# Mutating a minibinder against a phage gp6-like head-tail connector protein

The target is the phage gp6-like head-tail connector protein from Lactobacillaceae.

Target sequence: MAETQTDLQRLKNSLRVPDSITEDDAQLQNYLDAAKEYLSNTIDDQDRLSTERAKLVMFSIAELLYQNRGNQKVMKDFPYTLRVLINSLKY

Starting binder sequence: SPTLSPADRRTLDSLAVRLLRVHAELAAQPRPDESILRQLEDAYEAVQEMFANPPSDTERAQGVFREVIEAIIELLEKAERAIRAAN

Predicted structure:
Amino acid sequence: MAETQTDLQRLKNSLRVPDSITEDDAQLQNYLDAAKEYLSNTIDDQDRLSTERAKLVMFSIAELLYQNRGNQKVMKDFPYTLRVLINSLKY
Amino acid sequence: SPTLSPADRRTLDSLAVRLLRVHAELAAQPRPDESILRQLEDAYEAVQEMFANPPSDTERAQGVFREVIEAIIELLEKAERAIRAAN
């Protein structure tokens, strides 16, 4: 069985935060939870929420929140790439 | 600064042409699905934005560009099914 990373480990890896540096883990988990909440409120189809595309969107939103110090206003004006992916999951 | 490879540019050009053609064909129907028309318009705008602001190297490594292309192809297939269902 292949070893799997947690969502937090995957986010830290994409942000180039070493696994041994745990100072921001709670905050990073809060960003993941915010992204997941956004998707659960936005996407009606539960099968689509479990896709790798939905996971990619979740990580991208969390990274955006991290880059903007948690300012959730960025979630009202997503980059065009995220808008395409979110729309594909909504409709 | 990020750039589009020749292959990616060819793919985007092909998608832009398909989006315009499928939109025109769907819009010509007596009662076209307005939601699909709007989605085609939004996808066309996204393709134009990709020419102006290509996906970053990070977005490419994460597979964002590939997923965006796949999402647009899925939309085109949905629109084409809607055209056939009305014929």

All structures and binding outcomes here come from computation, not from measurement.

## The contacts at target Arg53, Asn87 and Tyr91

Trial 1 makes E67Y in the starting binder, the first parent. Glu67, on helix 3, forms a salt bridge with target Arg53 and rests against target Leu56 and Leu85. The predicted change in binding is a decrease. Tyrosine touches all three, and binder Glu70 takes over the bridge, but polar links to target Arg83 and Thr81 disappear. A neutral ring probably complements the arginine less well than a carboxylate does.

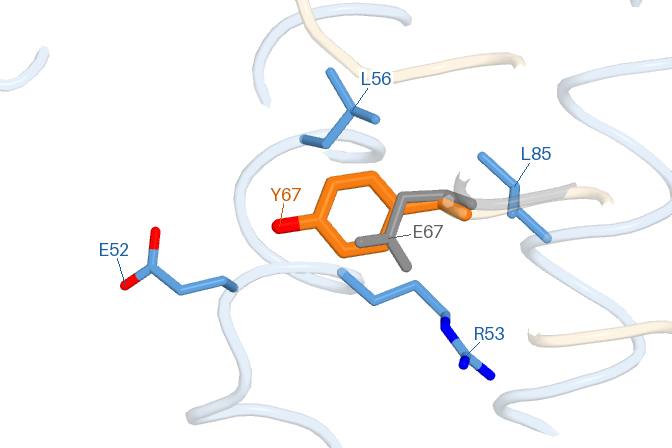
E67Y beside target Glu52, Arg53, Leu56 and Leu85, with the old side chain gray, the new one orange and target residues blue. Each close-up shows one of several predicted models, with close polar atoms joined by dashes; some don't hold up in repeat predictions, and the text doesn't count them.

Trial 2 makes D42L on helix 2, where Asp42 only grazes target Asn87. Against the parent, D42L likely loses on predicted binding. Leucine engages no further, and the bridge from binder Glu49 to target Arg83 is lost. The mutation seems to add hydrophobic surface without burying it.

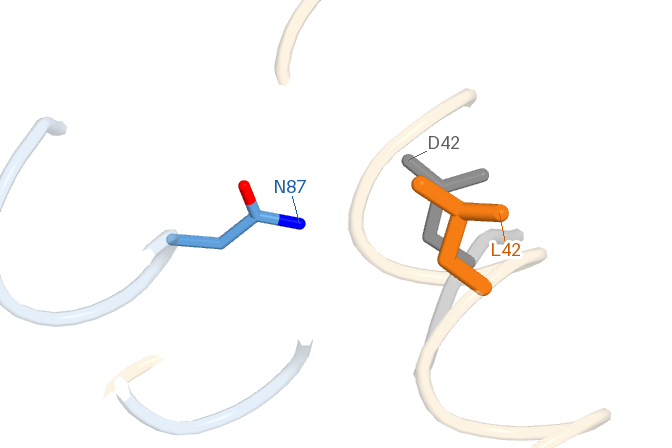
D42L beside target Asn87.

Trial 3 makes K78L on helix 3, replacing a lysine that hydrogen-bonds to the backbone of target Tyr91. Placed in the parent, K78L shifts modelled binding favorably and is carried forward. Leucine has no lasting target contact, but the binder repositions: its Asp42, Glu45 and Ala46 settle against target Tyr80, its Met50 and Asn53 leave that residue, and its Glu49 loses the bridge to target Arg83. The benefit is probably indirect, arising from this new seating.

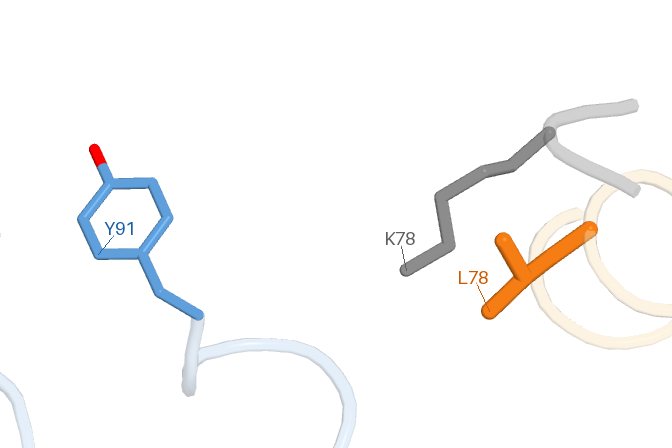
K78L beside target Tyr91.

## The helix faces around target Leu56, Tyr80 and Val84

Trial 4 makes Q39N/A71E. Binder Gln39 lightly brushes target Asn87, while Ala71 lies at the fringe of target Arg53, Val84, Leu85 and Ser88. Think of the pair as a predicted downgrade to binding. Glu71 meets Val84 and Ser88 and bridges to Arg53, but binder Glu74 loses its own bridge there. The new acid may merely compete for an occupied partner, although Q39N could also contribute.

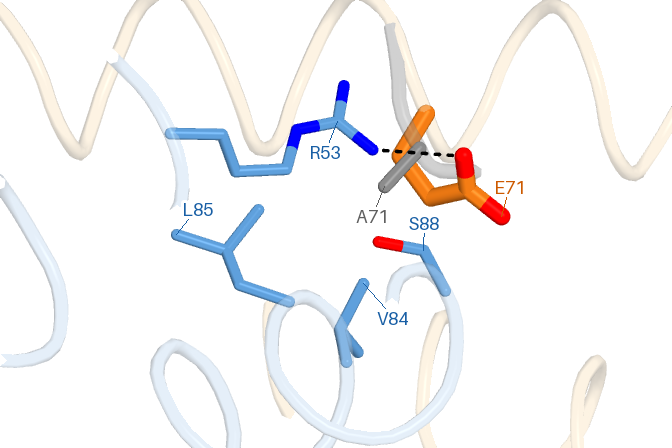
A71E among target Arg53, Val84, Leu85 and Ser88.

Trial 5 makes V64I/E67F. Both original residues lean on target Leu56, and Glu67 also pairs with target Arg53. The calculation predicts much weaker binding. Ile64 has no stable partner, Phe67 lies against target Val84, and binder Arg60 loses its hold on target Ser14, Phe59 and Glu63. Added bulk and lost charge together appear to unseat helix 3.

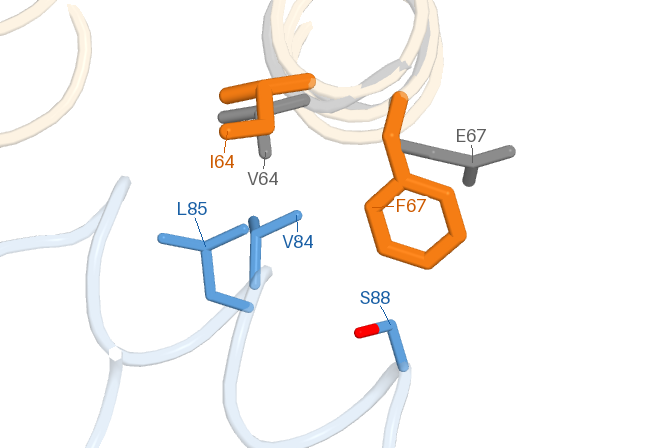
V64I/E67F near target Val84, Leu85 and Ser88, with the old binder laid onto the new pose.

Trial 6 makes E45L/I72V. Binder Glu45 rests on target Tyr80, and Ile72 just reaches target Val84. Computed binding deteriorates after these mutations. Leu45 and Val72 keep essentially the same contacts, which therefore do not explain the loss.

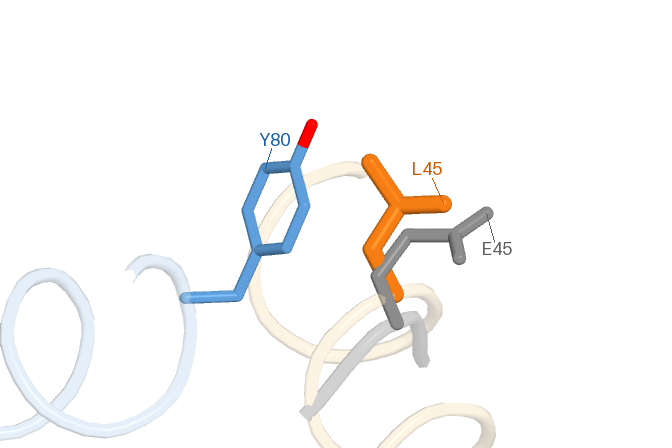
E45L beside target Tyr80.

Trial 7 makes R60Q/V68Q. Binder Arg60 hydrogen-bonds to target Ser14, lies along target Leu56 and Phe59, and bridges to target Glu63; Val68 sits against target Thr81 and Leu85. The variant is expected to lose to the parent on binding. Gln60 retains only a hydrogen bond to Glu63, Gln68 keeps valine's partners, and binder Glu67 leaves Leu56. Placing a polar amide against leucine is a plausible cost, but the two mutations cannot be separated.

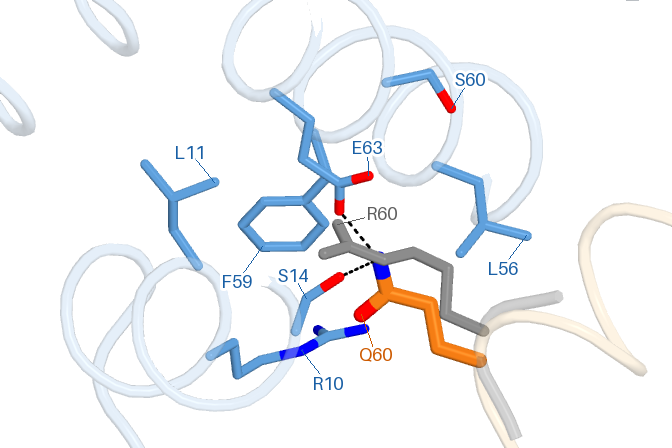
R60Q with target residues including Ser14, Leu56, Phe59 and Glu63.

Trial 8 makes A43F/E45L. Binder Ala43 scarcely reaches target Val84, while Glu45 lies on target Tyr80. In the parent, this pair shifts predicted binding very unfavorably. Phe43 presses on Val84 and Leu45 stays on Tyr80, but binder Asp42 loses contact with that tyrosine. The ring may wedge helix 2 out of place, though E45L may share the blame.

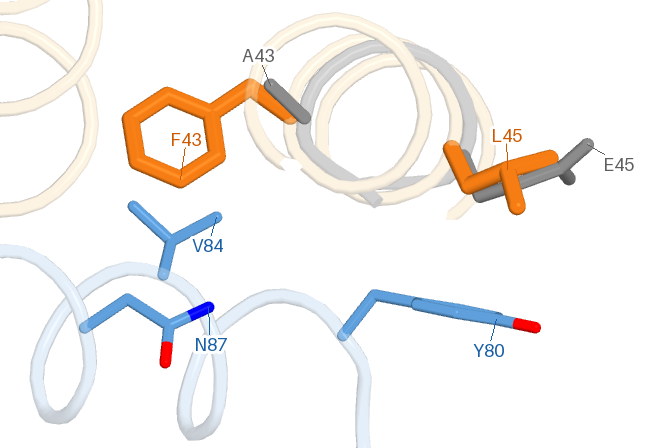
A43F/E45L with target Tyr80, Val84 and Asn87.

Trial 9 makes R60H/A71Y. Binder Arg60 spans target Ser14, Leu56, Phe59 and Glu63, and Ala71 skims the patch around target Val84. Think of this pair as neutral for predicted binding; the parent stays. His60 gives up the salt bridge but touches the other three residues and hydrogen-bonds to target Ser60. Tyr71 covers target Val84 and Ser88, and binder Ala46 and Val68 also reach Val84. New packing may offset the lost charge pair.

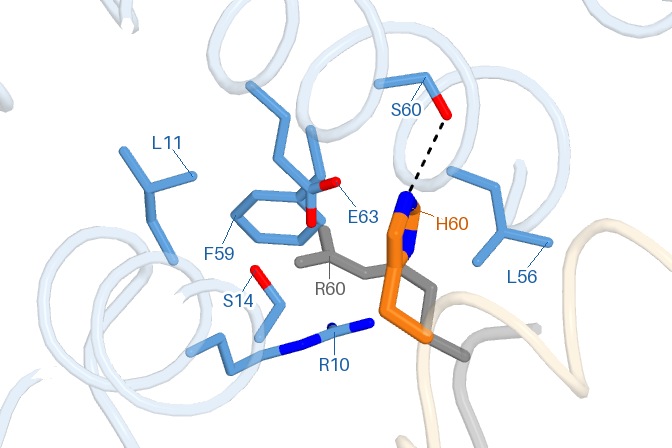
R60H with target residues including Ser14, Leu56, Phe59 and Ser60.

## Helix 2 at target Tyr80, helix 3 at target Leu56

Trial 10 makes D42V. In the current parent, Asp42 rests against target Tyr80. Binding is predicted to weaken greatly. No reliable bound arrangement emerges, so there are no new contacts to interpret. Valine lacks aspartate's polar group and branches close to the backbone, and either feature could matter.

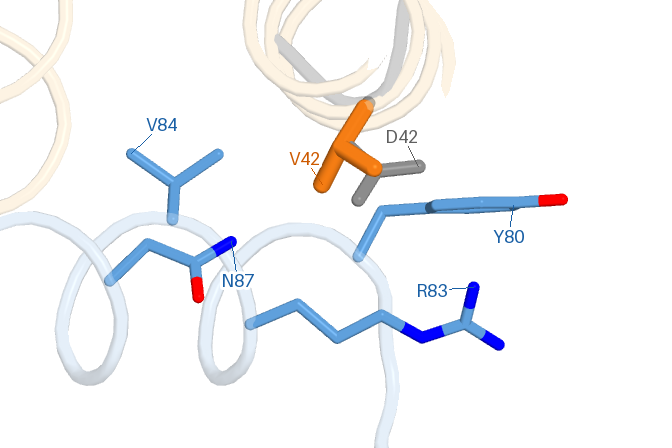
D42V laid onto the earlier design's pose, with target Tyr80, Arg83, Val84 and Asn87.

Trial 11 makes A46Q/E67D. Binder Ala46 nestles against target Tyr80 and Thr81, while Glu67 touches target Leu56 and bridges to target Arg53. Modelled binding deteriorates sharply, and the binder's placement becomes uncertain. Glutamine may be too large for alanine's niche, or aspartate too short to do glutamate's job, but both ideas are conjecture.

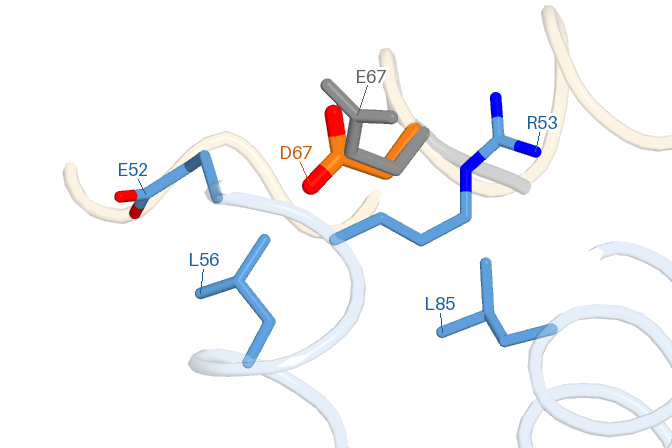
E67D laid onto the earlier design's pose, with target Glu52, Arg53, Leu56 and Leu85.

Trial 12 makes R60N/G63I. Binder Arg60 engages target Ser14, Leu56, Phe59 and Glu63, whereas binder Gly63 hardly meets Leu56. The predicted change in binding is an increase, and both mutations join K78L in the parent. Asn60 only skims Ser14, but Ile63 now lies on Leu56 in place of binder Val64, and binder Glu67 gains contact with target Leu85. Hydrophobic packing and the replacement of a flexible glycine within a helix could both help, although neither mutation is tested alone.

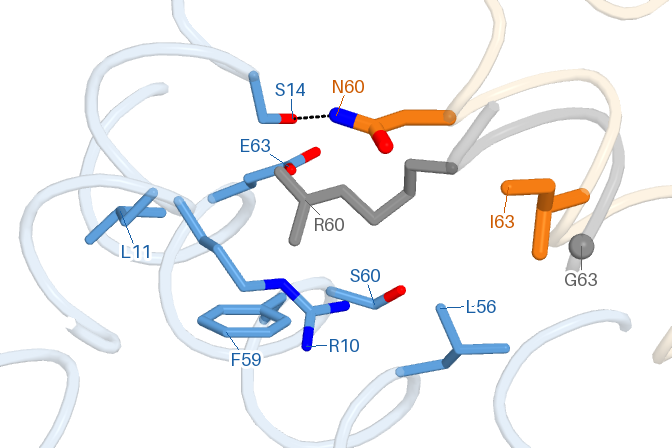
R60N/G63I with target residues including Ser14, Leu56, Phe59 and Glu63.

Trial 13 makes D42F/E49W. Both acids touch target Tyr80. Asp42 also hydrogen-bonds to target Asn87, while Glu49 meets target Pro79 and hydrogen-bonds to the backbone of target Tyr80 and Thr81. Against the parent, the pair likely loses heavily on predicted binding. Phe42 contacts target Tyr80 and Arg83, and Trp49 contacts Thr81, but the hydrogen bonds are gone. Aromatic bulk seems a poor substitute for these directional interactions.

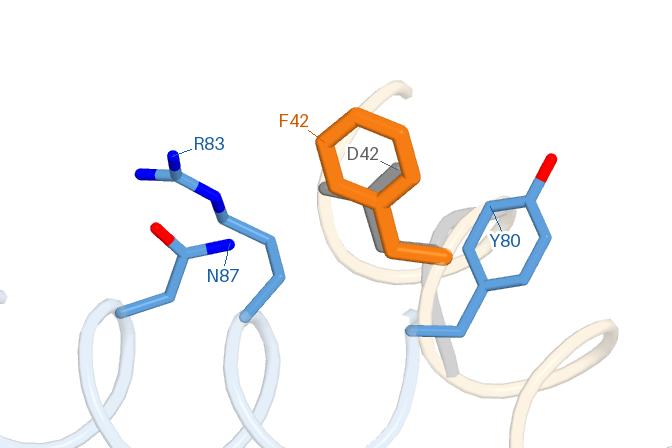
D42F with target Tyr80, Arg83 and Asn87.

## The acids facing target Arg53 and the flanks of helix 2

Trial 14 makes E67K/E74R. Both glutamates bridge to target Arg53, and Glu67 also rests on target Leu56 and Leu85. Introduced into the parent, the pair shifts computed binding far in the unfavorable direction. Lys67 keeps only Leu56, Arg74 brings a positive charge close to Arg53, and binder Ile63 slips off Leu56. Exchanging attraction for repulsion is the likely cause.

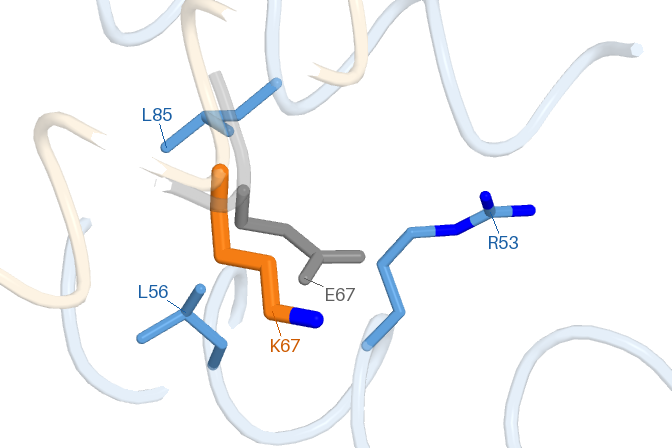
E67K with target Arg53, Leu56 and Leu85.

Trial 15 makes E45W/E67Y. Binder Glu45 touches target Tyr80, and Glu67 holds target Arg53, Leu56 and Leu85. Think of this pair as a major downgrade to expected binding. Trp45 remains on Tyr80, while Tyr67 touches only Arg53, and binder Val64 replaces Ile63 on Leu56. New bridges from binder Asp42 and Glu70 to target Arg83 and Arg53, respectively, apparently cannot make up for what the glutamates supplied.

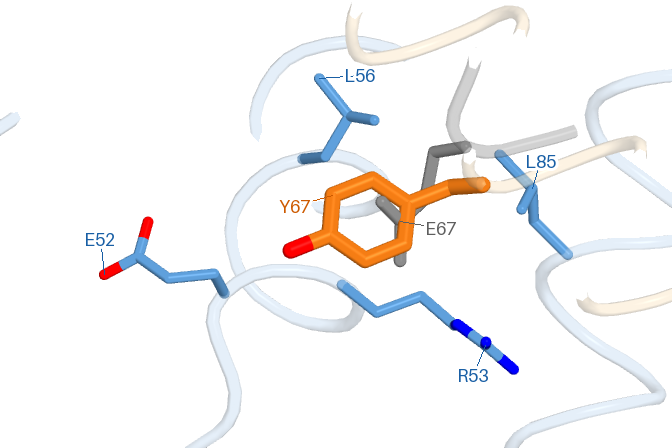
E67Y with target Glu52, Arg53, Leu56 and Leu85.

Trial 16 makes E45W alone, again replacing the glutamate beside target Tyr80. The calculation predicts essentially unchanged binding, and the mutation is not kept. Tryptophan maintains the same contact, suggesting room for a large side chain but little reward. By inference, the loss in trial 15 stems mainly from E67Y, in agreement with trial 1.

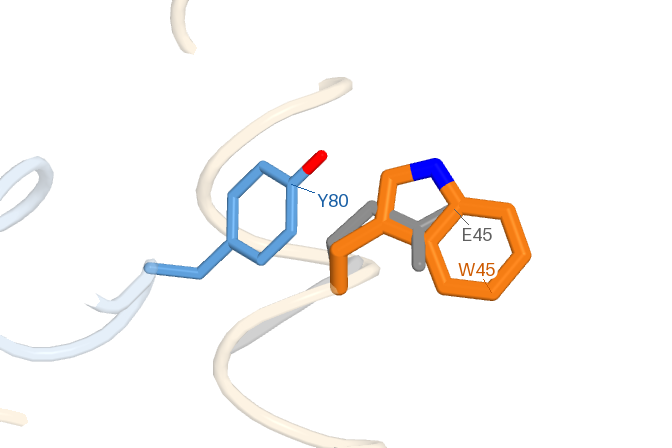
E45W beside target Tyr80.

Trial 17 makes Q39F, where binder Gln39 lies against target Asn87 and Tyr91. Predicted binding remains comparable, and the parent is retained. Phe39 keeps both partners and adds target Lys90, while binder Leu75 reaches Tyr91. The extra contacts bring no clear benefit, perhaps because the ring remains partly exposed.

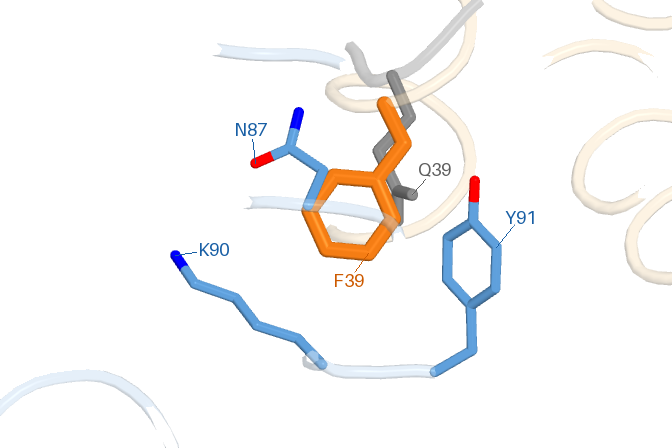
Q39F with target Asn87, Lys90 and Tyr91.

Trial 18 makes A43I/E74A. Binder Ala43 grazes target Val84, and Glu74 bridges to target Arg53. The computed change in binding is a large decrease. Ile43 now presses on Val84, but Ala74 has no persistent partner; binder Gln39 leaves target Asn87, and binder Glu67 fits less closely against Arg53. Crowding at position 43, the missing bridge, or both may be responsible.

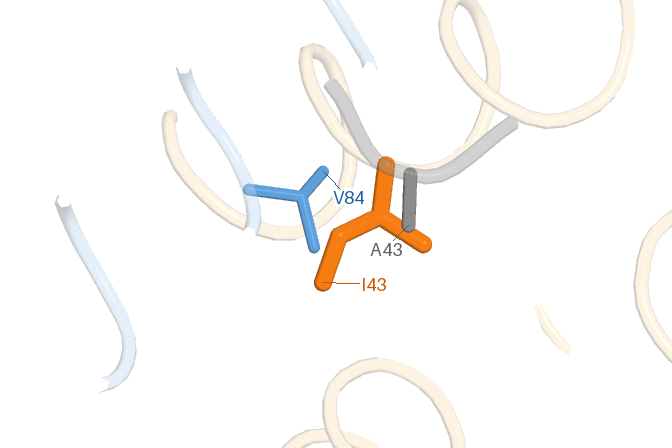
A43I beside target Val84.

## The whole interface

The best design is that of trial 12. It carries R60N/G63I/K78L and is predicted to bind far better than the start, with a confidently modelled interface.

Final binder sequence: SPTLSPADRRTLDSLAVRLLRVHAELAAQPRPDESILRQLEDAYEAVQEMFANPPSDTENAQIVFREVIEAIIELLELAERAIRAAN

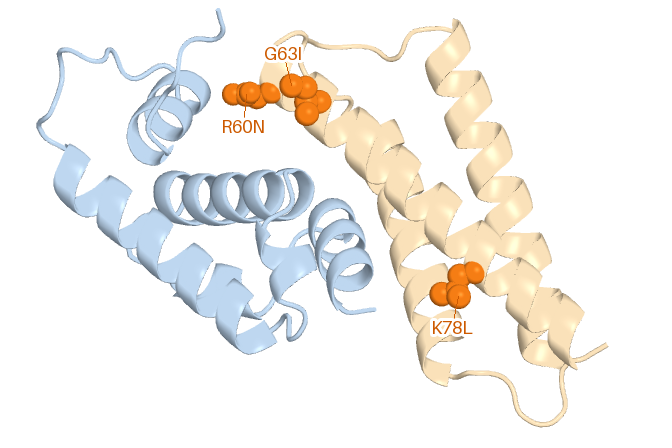
The final complex, with the target pale blue, the binder pale orange and side chains that differ from the start as orange spheres.

On binder helix 3, the predictions favor glutamates at 67 and 74 to pair with target Arg53. Beside them they favor aliphatic side chains: Ile63 on target Leu56, and Val68 on target Thr81 and Leu85. Position 60 need not form a salt bridge, and at 78 leucine is preferred to lysine, apparently for its effect on the pose.

On helix 2, they favor Asp42 and Glu49, which flank target Tyr80 and hydrogen-bond to target Asn87 and the target backbone, with small alanines at 43 and 46. Binder Gln39, Glu45 and Met50 complete this face. Phenylalanine at 39 and tryptophan at 45 are tolerated without clear gain.

The predictions argue against hydrophobic replacements at 42, aromatic rings at 67 and positive charge facing target Arg53. More tentatively, since the evidence comes from paired mutations, they discourage added bulk at 43, 46 and 49, a shorter acid at 67 and a polar residue at 68.